Interviewer: The target is a fluoroacetyl-CoA-specific thioesterase-like domain-containing protein from Carnobacteriaceae.

Target: MFNTYEKIFTVKESETAEAVGSGSVPVLSTPHMIAYMENTAMDLISEELNETDTSVGVLINVNHLAPTAVNKVVSVEAKQTDKSGKEYTYEIKAYVDEKLIGKATHKRMIVDKEEFMKK

Starting nanobody binder, numbered sequentially: ELQLVESGGGLVQAGGSLTVSCAASGSTLSNYAMGWSRQAPGKERELVAEITRRGSINYADTVKGRFTISRDNAKNTLYLQMNSLKPEDTAMYYCAAQLPTRSLPPPETYWGQGTQVTVSG

A model of the two together, with the target as the first chain:
């Protein structure tokens, strides 16, 4: 089992700053770059989960370093850098080709699915 | 289709050194994140070292400073140089490769059949 994970995303028109209301330009929005990053870390931690558990994001600190046009391919690499009880820490980097377009520190917590939702 | 074949395992004295190799065929190693895992009898398989497509390297704490992972793209081969070997390093060593995924469930990991490393003394 690897401590790193890579996912590939293609930027959709619905994911631009203009489309989601986070800005006025038709480039990948910061919120959706974050969504790519969290999704990548979520898949990495999924191999640690029991059937009754899930993970939830509890912190993300991100720099959006470059704009990305619709239809560009974004590669996201997540690396687990720490584990303390049920809290896992990740360093995440996003690239277009070989250019770094964003980086983040992210924390996720393993929780019981039913307890978290409070039925 | 990617195939991975490990070699170079054997018996070595404690304190000694050994290099294991993983030859890839059917695809180009540079397209994969690569790693070495090991499994001792009765224990779970554990990650030893990994190298991402972009060359970022991670080691397990138990081998840090003693083991070196490297990749030779011209030979399509992954290496693990093991120094200062201990009896606790005795295990079957497996090469692994993983492609980036595009959206859905955990990536398929390709495994070799393993090479045995035995450290005596």
């Amino acid at each position: 089992m690897f401590n790193t994970y890579e996912k590939i995303f293609t930027v959709k028109e619905s994911e631009t700053a203009e489309a989601v209301g986070s800005g006025s330009v038709p480039v990948l929005s910061t919120p959706h770059m974050i969504a790519y990053m969290e999704n990548t870390a979520m898949d990495l931690i999924s191999e640690e989960l029991n059937e009754t558990d899930t993970s939830v994001g509890v912190l993300i600190n991100v720099n959006h370093l470059a704009p990305t046009a619709v239809n560009k391919v974004v590669s996201v690499e997540a690396k687990q850098t720490d584990k303390s009880g049920k809290e896992y820490t990740y360093e995440i980097k996003a690239y277009v080709d070989e250019k770094l377009i964003g980086k983040a520190t992210h924390k996720r917590m393993i929780v019981d699915k039913e307890e978290f939702m409070k039925k | 289709e990617l195939q991975l074949v490990e070699s170079g395992g054997g018996l070595v004295q404690a304190g000694g050194s050994l290099t294991v190799s993983c030859a890839a065929s059917g695809s180009t190693l540079s397209n994969y994140a690569m790693g070495w895992s090991r499994q001792a009898p009765g224990k779970e398989r554990e990650l030893v070292a990994e190298i991402t497509r972009r060359g970022s390297i991670n080691y397990a704490d138990t081998v840090k400073g003693r083991f070196t992972i490297s990749r030779d793209n011209a030979k399509n081969t992954l290496y693990l140089q093991m120094n200062s070997l201990k009896p606790e390093d005795t295990a079957m060593y497996y090469c692994a490769a993983q492609l980036p995924t595009r959206s859905l469930p955990p990536p398929e990991t390709y495994w070799g059949q393993g090479t045995q490393v035995t450290v005596s003394g």

Designer: All structures and outcomes here are computed predictions, not measurements.

Interviewer: Is the binder predicted to bind more strongly with histidine in place of Gly35, aspartate in place of Ala96 and tyrosine in place of Leu104?

Designer: No, it is predicted to bind more weakly. Tyr104 reaches the target's Tyr5, Asp43, Ser46 and Glu47, but binder positions 96 and 98 stop packing against target Phe2. A charge may be unwelcome beside that ring.

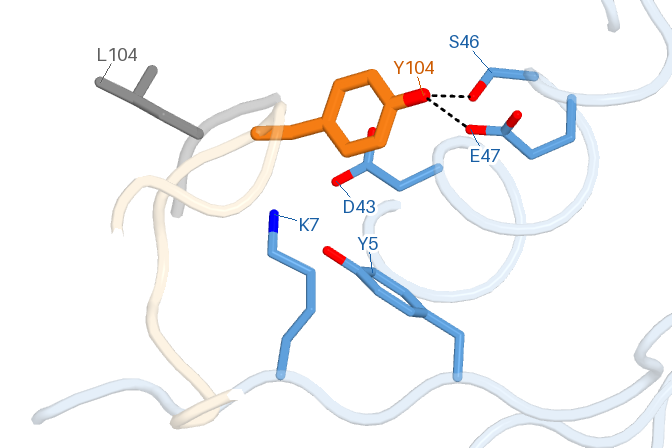
Tyrosine (orange) in place of Leu104 (gray), with target Tyr5, Asp43 and Glu47 (blue). These views use one predicted model apiece and draw its polar contacts as dashes; some don't hold up in repeat predictions, and the text doesn't count them.

Interviewer: Does aspartate in place of Arg54, with tryptophan for Thr101 and phenylalanine for Pro107, enhance binding?

Designer: No, predicted binding falls sharply, and no reliable pose emerges. Arg54 pairs with target Glu6, Glu77 and Glu98, which would plausibly repel aspartate.

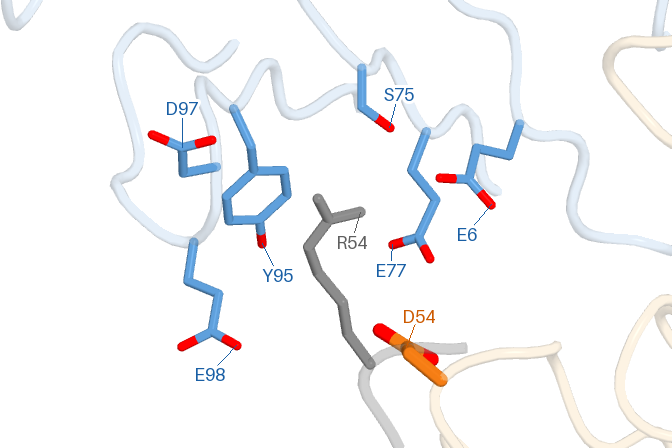
Aspartate in place of Arg54, with target Glu6, Glu77 and Glu98.

Interviewer: How does leucine in place of Met34, with aspartate for Thr52, affect complex formation?

Designer: It is predicted to be disfavoured. Position 34 stays peripheral, while 52 trades packing against target Thr4 for a probably repulsive approach to target Glu77.

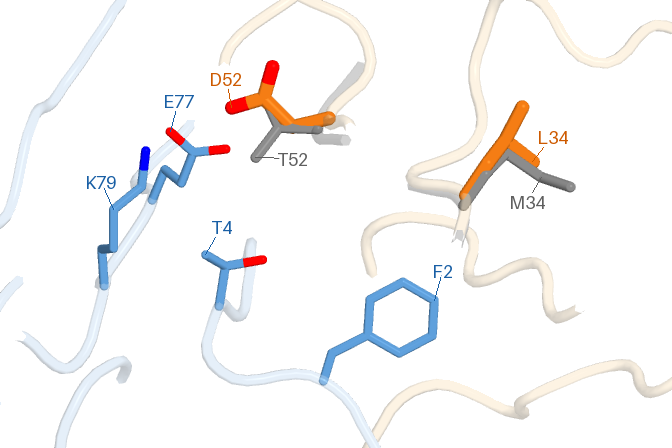
Aspartate for Thr52 and leucine for Met34, with target Phe2, Thr4 and Glu77.

Interviewer: Is binding stronger with proline in place of Asn58, valine for Ala97 and leucine for Pro107?

Designer: No, it is modelled as weaker. Leu107 adds contact with target Leu44, but Pro58 cannot make asparagine's hydrogen bond to target Lys79, and Arg54 loses its salt bridge to target Glu77.

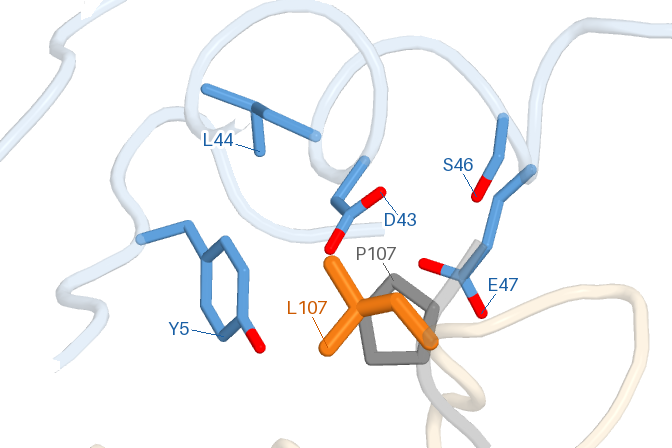
Leucine in place of Pro107, the old binder overlaid on the new pose, with target Tyr5 and Leu44.

Interviewer: Does glutamate in place of Met34, with threonine for Arg53, methionine for Ile57 and phenylalanine for Leu104, enhance binding?

Designer: No, it reduces predicted binding. Thr53 hydrogen-bonds to target Glu6 instead of pairing charges, and Arg54 loses its bridges to target Glu6 and Glu77. That probably outweighs Phe104's new contact with target Asp43.

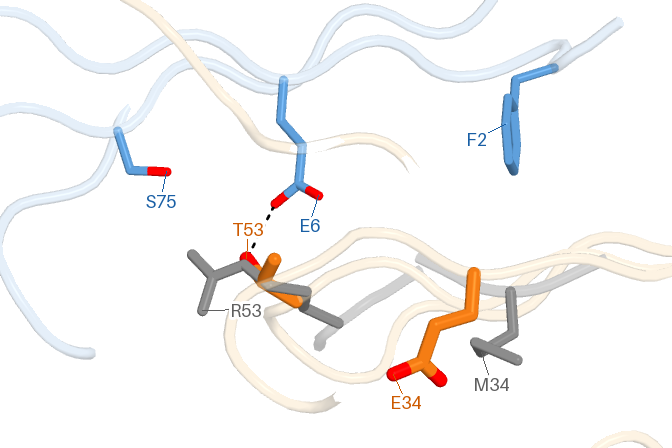
Threonine for Arg53 and glutamate for Met34, with target Phe2 and Glu6.

Interviewer: What is expected from just tryptophan in place of Thr101 and phenylalanine in place of Pro107?

Designer: Complex formation is predicted to be disfavoured. Phe107 reaches target Leu44 and Glu47, but position 101 loses its backbone hydrogen bond to target Ile8. The earlier variant that also carries Asp54 fares much worse, implicating that aspartate.

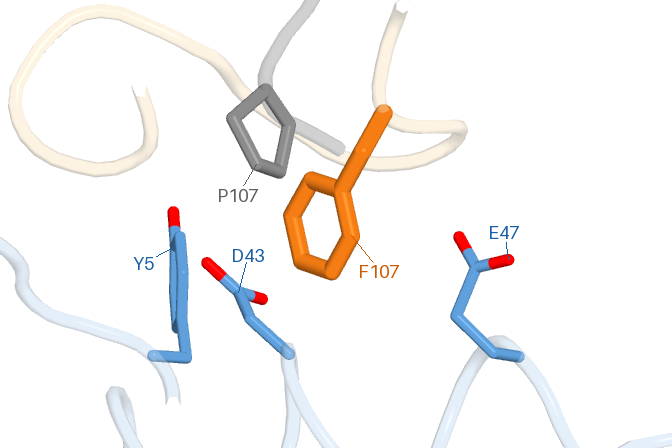
Phenylalanine in place of Pro107, with target Tyr5, Asp43 and Glu47.

Interviewer: Is binding stronger with threonine in place of Ile57 and arginine in place of Gln98?

Designer: No, the prediction is comparable, so the starting sequence remains the working design. Arg98 adds a salt bridge to target Glu47, perhaps offset by Asn58 losing its hydrogen bond to target Lys79.

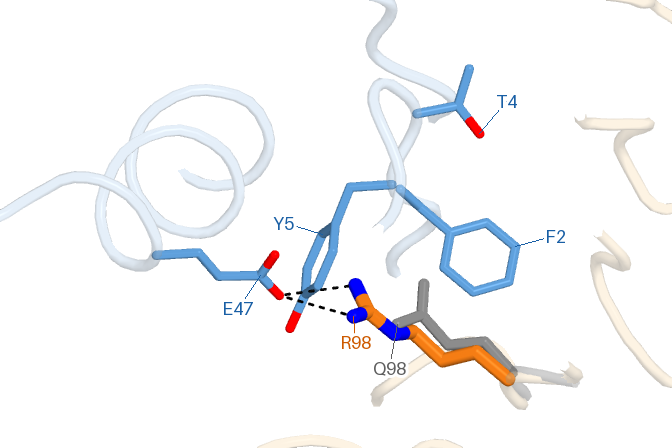
Arginine in place of Gln98, with target Phe2 and Glu47.

Interviewer: Does arginine in place of Ser103, with aspartate for Pro105, enhance binding?

Designer: Yes, predicted binding improves, and this becomes the working design. In the CDR3 loop, Arg103 keeps serine's backbone bond to target Lys7. Its longer side chain lies against target Phe9 and Lys12, bonds to the target's Thr10 backbone and pairs with target Glu15, apparently tolerating the lysine's like charge. Asp105 only grazes the target.

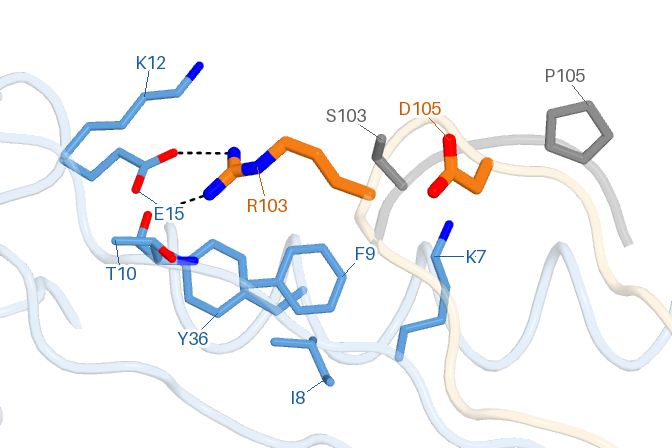
Arginine for Ser103 and aspartate for Pro105, with target Phe9, Thr10, Lys12 and Glu15.

Interviewer: How does the complex fare with arginine in place of Gln98, alanine for Pro100, glycine for Thr101 and tyrosine for Arg102?

Designer: Its formation is predicted to be about the same, so none is kept. Arg98 bridges to target Glu47 and Tyr102 meets target Ile8, while Gly101 keeps the backbone bonds but gives up threonine's contacts with target Tyr5.

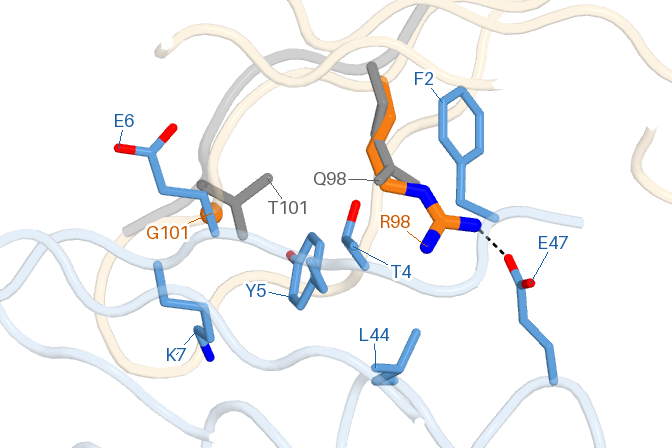
Glycine for Thr101 and arginine for Gln98, with target Tyr5, Glu6 and Glu47.

Interviewer: Is binding stronger with methionine in place of both Arg53 and Pro100?

Designer: No, it is predicted to be far weaker. Neutral Met53 forfeits the salt bridge to target Glu6. Met100 retains proline's contacts and adds target Lys7, though it may loosen the loop.

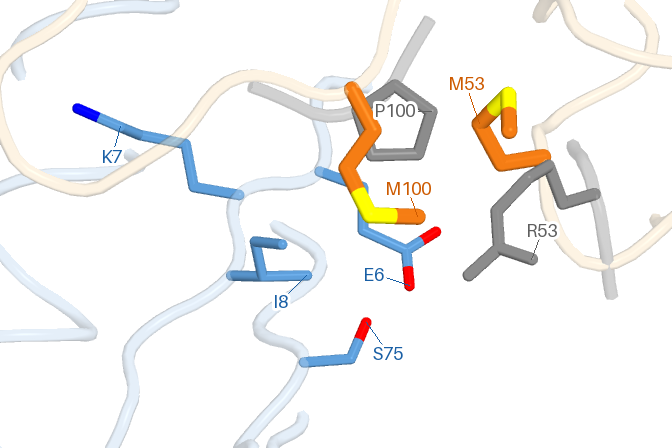
Methionine for Pro100 and Arg53, with target Glu6, Lys7 and Ile8.

Interviewer: Does threonine in place of Glu50, with tyrosine for Ala96 and serine for Leu104, enhance binding?

Designer: No, it greatly reduces computed binding. Glu50 hydrogen-bonds to target Asn3 and Thr4, and threonine seems too short to do so. Tyr96 still rests against target Phe2.

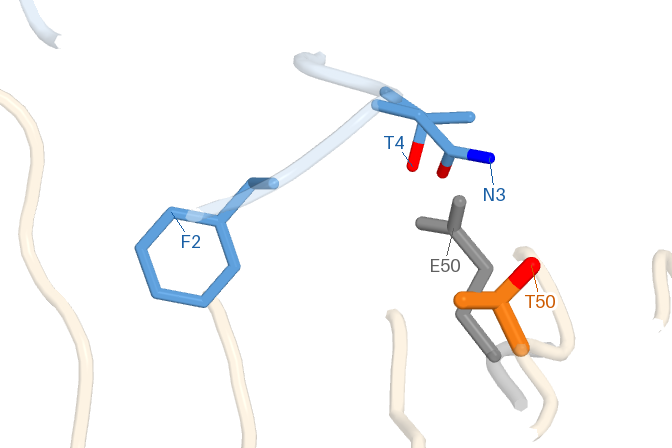
Threonine in place of Glu50, with target Phe2, Asn3 and Thr4.

Interviewer: What follows from threonine in place of Arg54, serine for Thr101 and alanine for Pro106?

Designer: Complex formation is predicted to be strongly disfavoured. Ser101 preserves the hydrogen bonds and position 106 remains marginal. The likelier cause is position 54 letting go of target Ser75, Tyr95, Asp97 and Glu98.

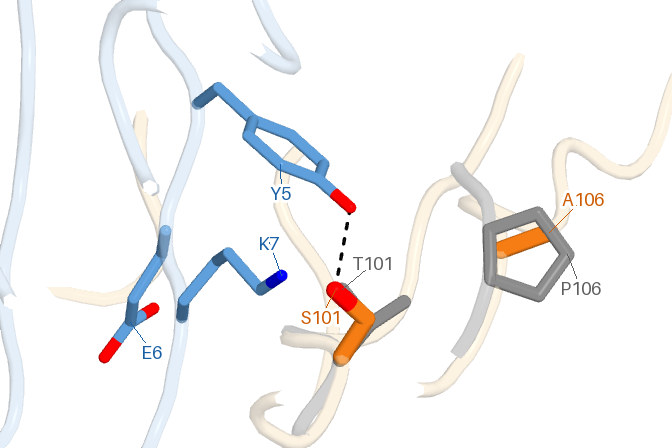
Serine for Thr101 and alanine for Pro106, with target Tyr5, Glu6 and Lys7.

Interviewer: Is binding stronger with aspartate in place of Thr28, serine for Arg103 and glutamate for Pro106?

Designer: No, it is expected to be weaker. Ser103 no longer reaches target Thr10, Lys12 or Glu15, and neither new acid makes much contact. This supports arginine's value at 103 without isolating it.

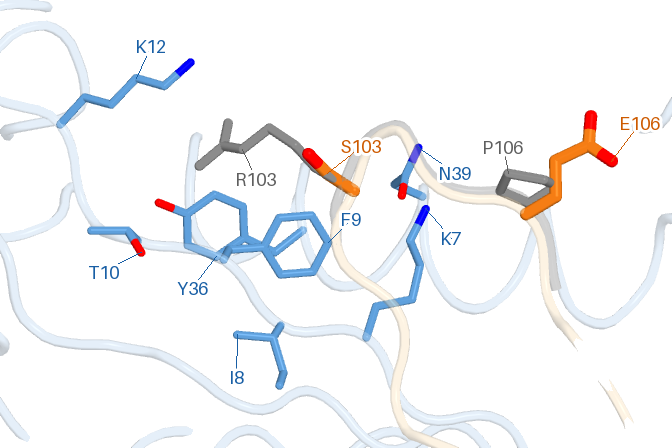
Serine for Arg103 and glutamate for Pro106, with target Phe9, Thr10 and Lys12.

Interviewer: Does arginine in place of Gln98, with glycine for Thr101 and aspartate for Thr109, enhance binding?

Designer: Yes, it enhances predicted binding, and all three join the working design. Arg98 adds bonds to target Glu47 and the target's Thr4 backbone, Gly101 keeps the backbone pairing, and Asp109 settles against target Phe2 despite nearing that glutamate. The earlier variant with Arg98 and Gly101 shows no gain, so adding Asp109 or retaining Pro100 and Arg102 may matter.

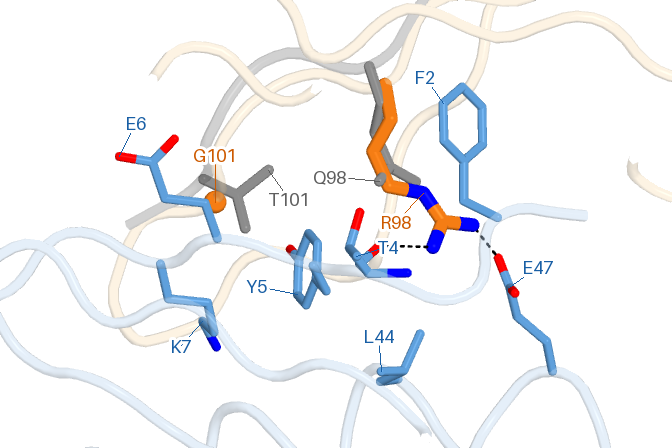
Arginine for Gln98 and glycine for Thr101, with target Thr4, Glu6 and Glu47.

Interviewer: How does leucine in place of Glu50, with asparagine for Arg98, affect complex formation?

Designer: It is predicted to be heavily disfavoured, with no dependable pose. Leucine cannot supply glutamate's hydrogen bonds to target Asn3 and Thr4, and asparagine lacks the charge to pair with target Glu47. Either could be responsible.

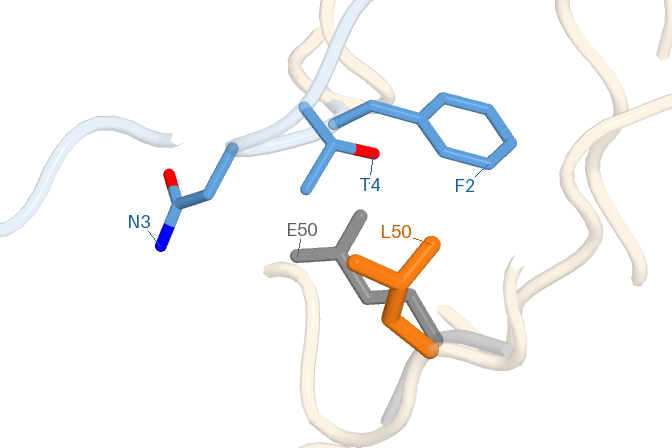
Leucine in place of Glu50, overlaid on the earlier pose, with target Asn3 and Thr4.

Interviewer: Is binding stronger with tyrosine in place of Arg54 and threonine in place of Gly101?

Designer: No, it is modelled as much weaker. Tyr54 contacts target Ser75 and Tyr95 but loses the salt bridges to target Glu77 and Glu98. Since earlier working designs carry Thr101, the missing charge is the likelier cause.

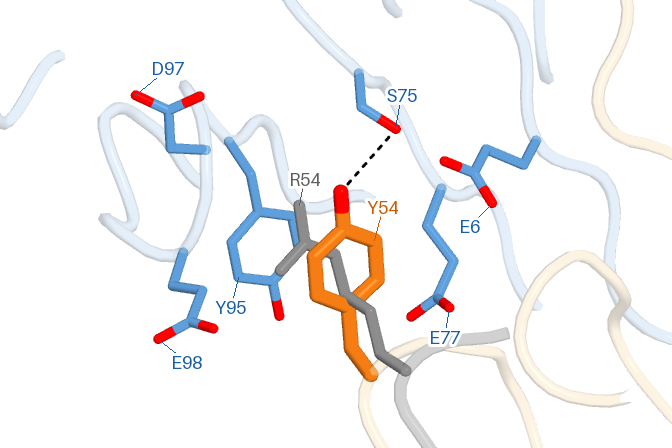
Tyrosine in place of Arg54, with target Glu77, Tyr95 and Glu98.

Interviewer: Does proline in place of Glu50, with lysine for Ala97 and serine for Asp105, enhance binding?

Designer: No, predicted binding drops steeply. The binder cannot be placed reliably, so contacts cannot settle why, though losing Glu50's hydrogen bonds fits both other replacements there.

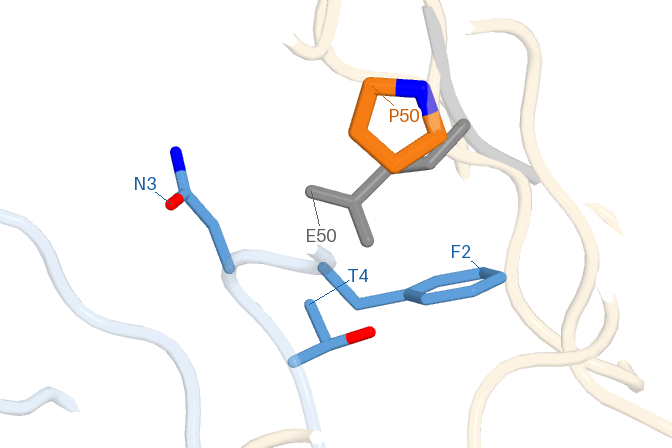
Proline in place of Glu50, overlaid on the earlier pose, with target Asn3 and Thr4.

Interviewer: What is expected from phenylalanine in place of Leu29, isoleucine for Asn31, leucine for Ala33 and lysine for Pro106?

Designer: Complex formation is predicted to be favoured, and all four are kept. Leu33 packs against target Phe2 and Thr4, where alanine hardly reaches. Lys106 turns a glancing contact into a backbone hydrogen bond to target Tyr5 and a salt bridge to target Asp43. Phe29 and Ile31 make no lasting contact, but indirect contributions remain possible.

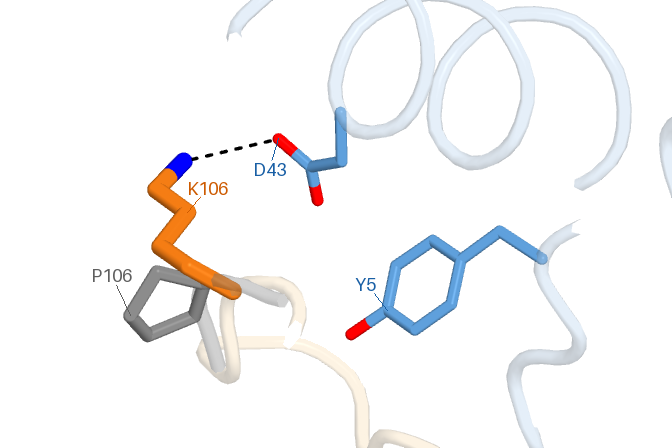
Lysine in place of Pro106, with target Tyr5 and Asp43.

Interviewer: Which design is best overall?

Designer: This one, with a confidently modelled interface and far better predicted binding than the start. It carries Phe29, Ile31, Leu33, Arg98, Gly101, Arg103, Asp105, Lys106 and Asp109.

Final sequence: ELQLVESGGGLVQAGGSLTVSCAASGSTFSIYLMGWSRQAPGKERELVAEITRRGSINYADTVKGRFTISRDNAKNTLYLQMNSLKPEDTAMYYCAARLPGRRLDKPEDYWGQGTQVTVSG

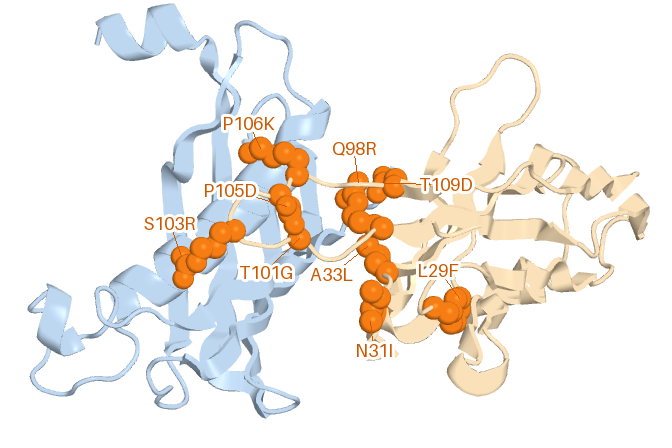
The final complex, with the target pale blue, the binder pale orange and substituted side chains as orange spheres.

Interviewer: What does this target want from a binder?

Designer: The predictions favour glutamate at binder position 50, hydrogen-bonding to target Asn3 and Thr4, and arginines at 53 and 54 facing target Glu6, Glu77 and Glu98. Around target Phe2 they favour nonpolar packing from binder Leu33, Leu47 and Ala96.

In CDR3, they favour a small residue at 101 that pairs its backbone with target Glu6 and Ile8, and long positive side chains at 98, 103 and 106 reaching target Glu47, Glu15 and Asp43, respectively.

They argue against replacing binder Glu50, Arg53 or Arg54, placing acids at 52 or 96, and gaining bulk at the cost of existing hydrogen bonds. Because the substitutions come in groups, these preferences remain inferences.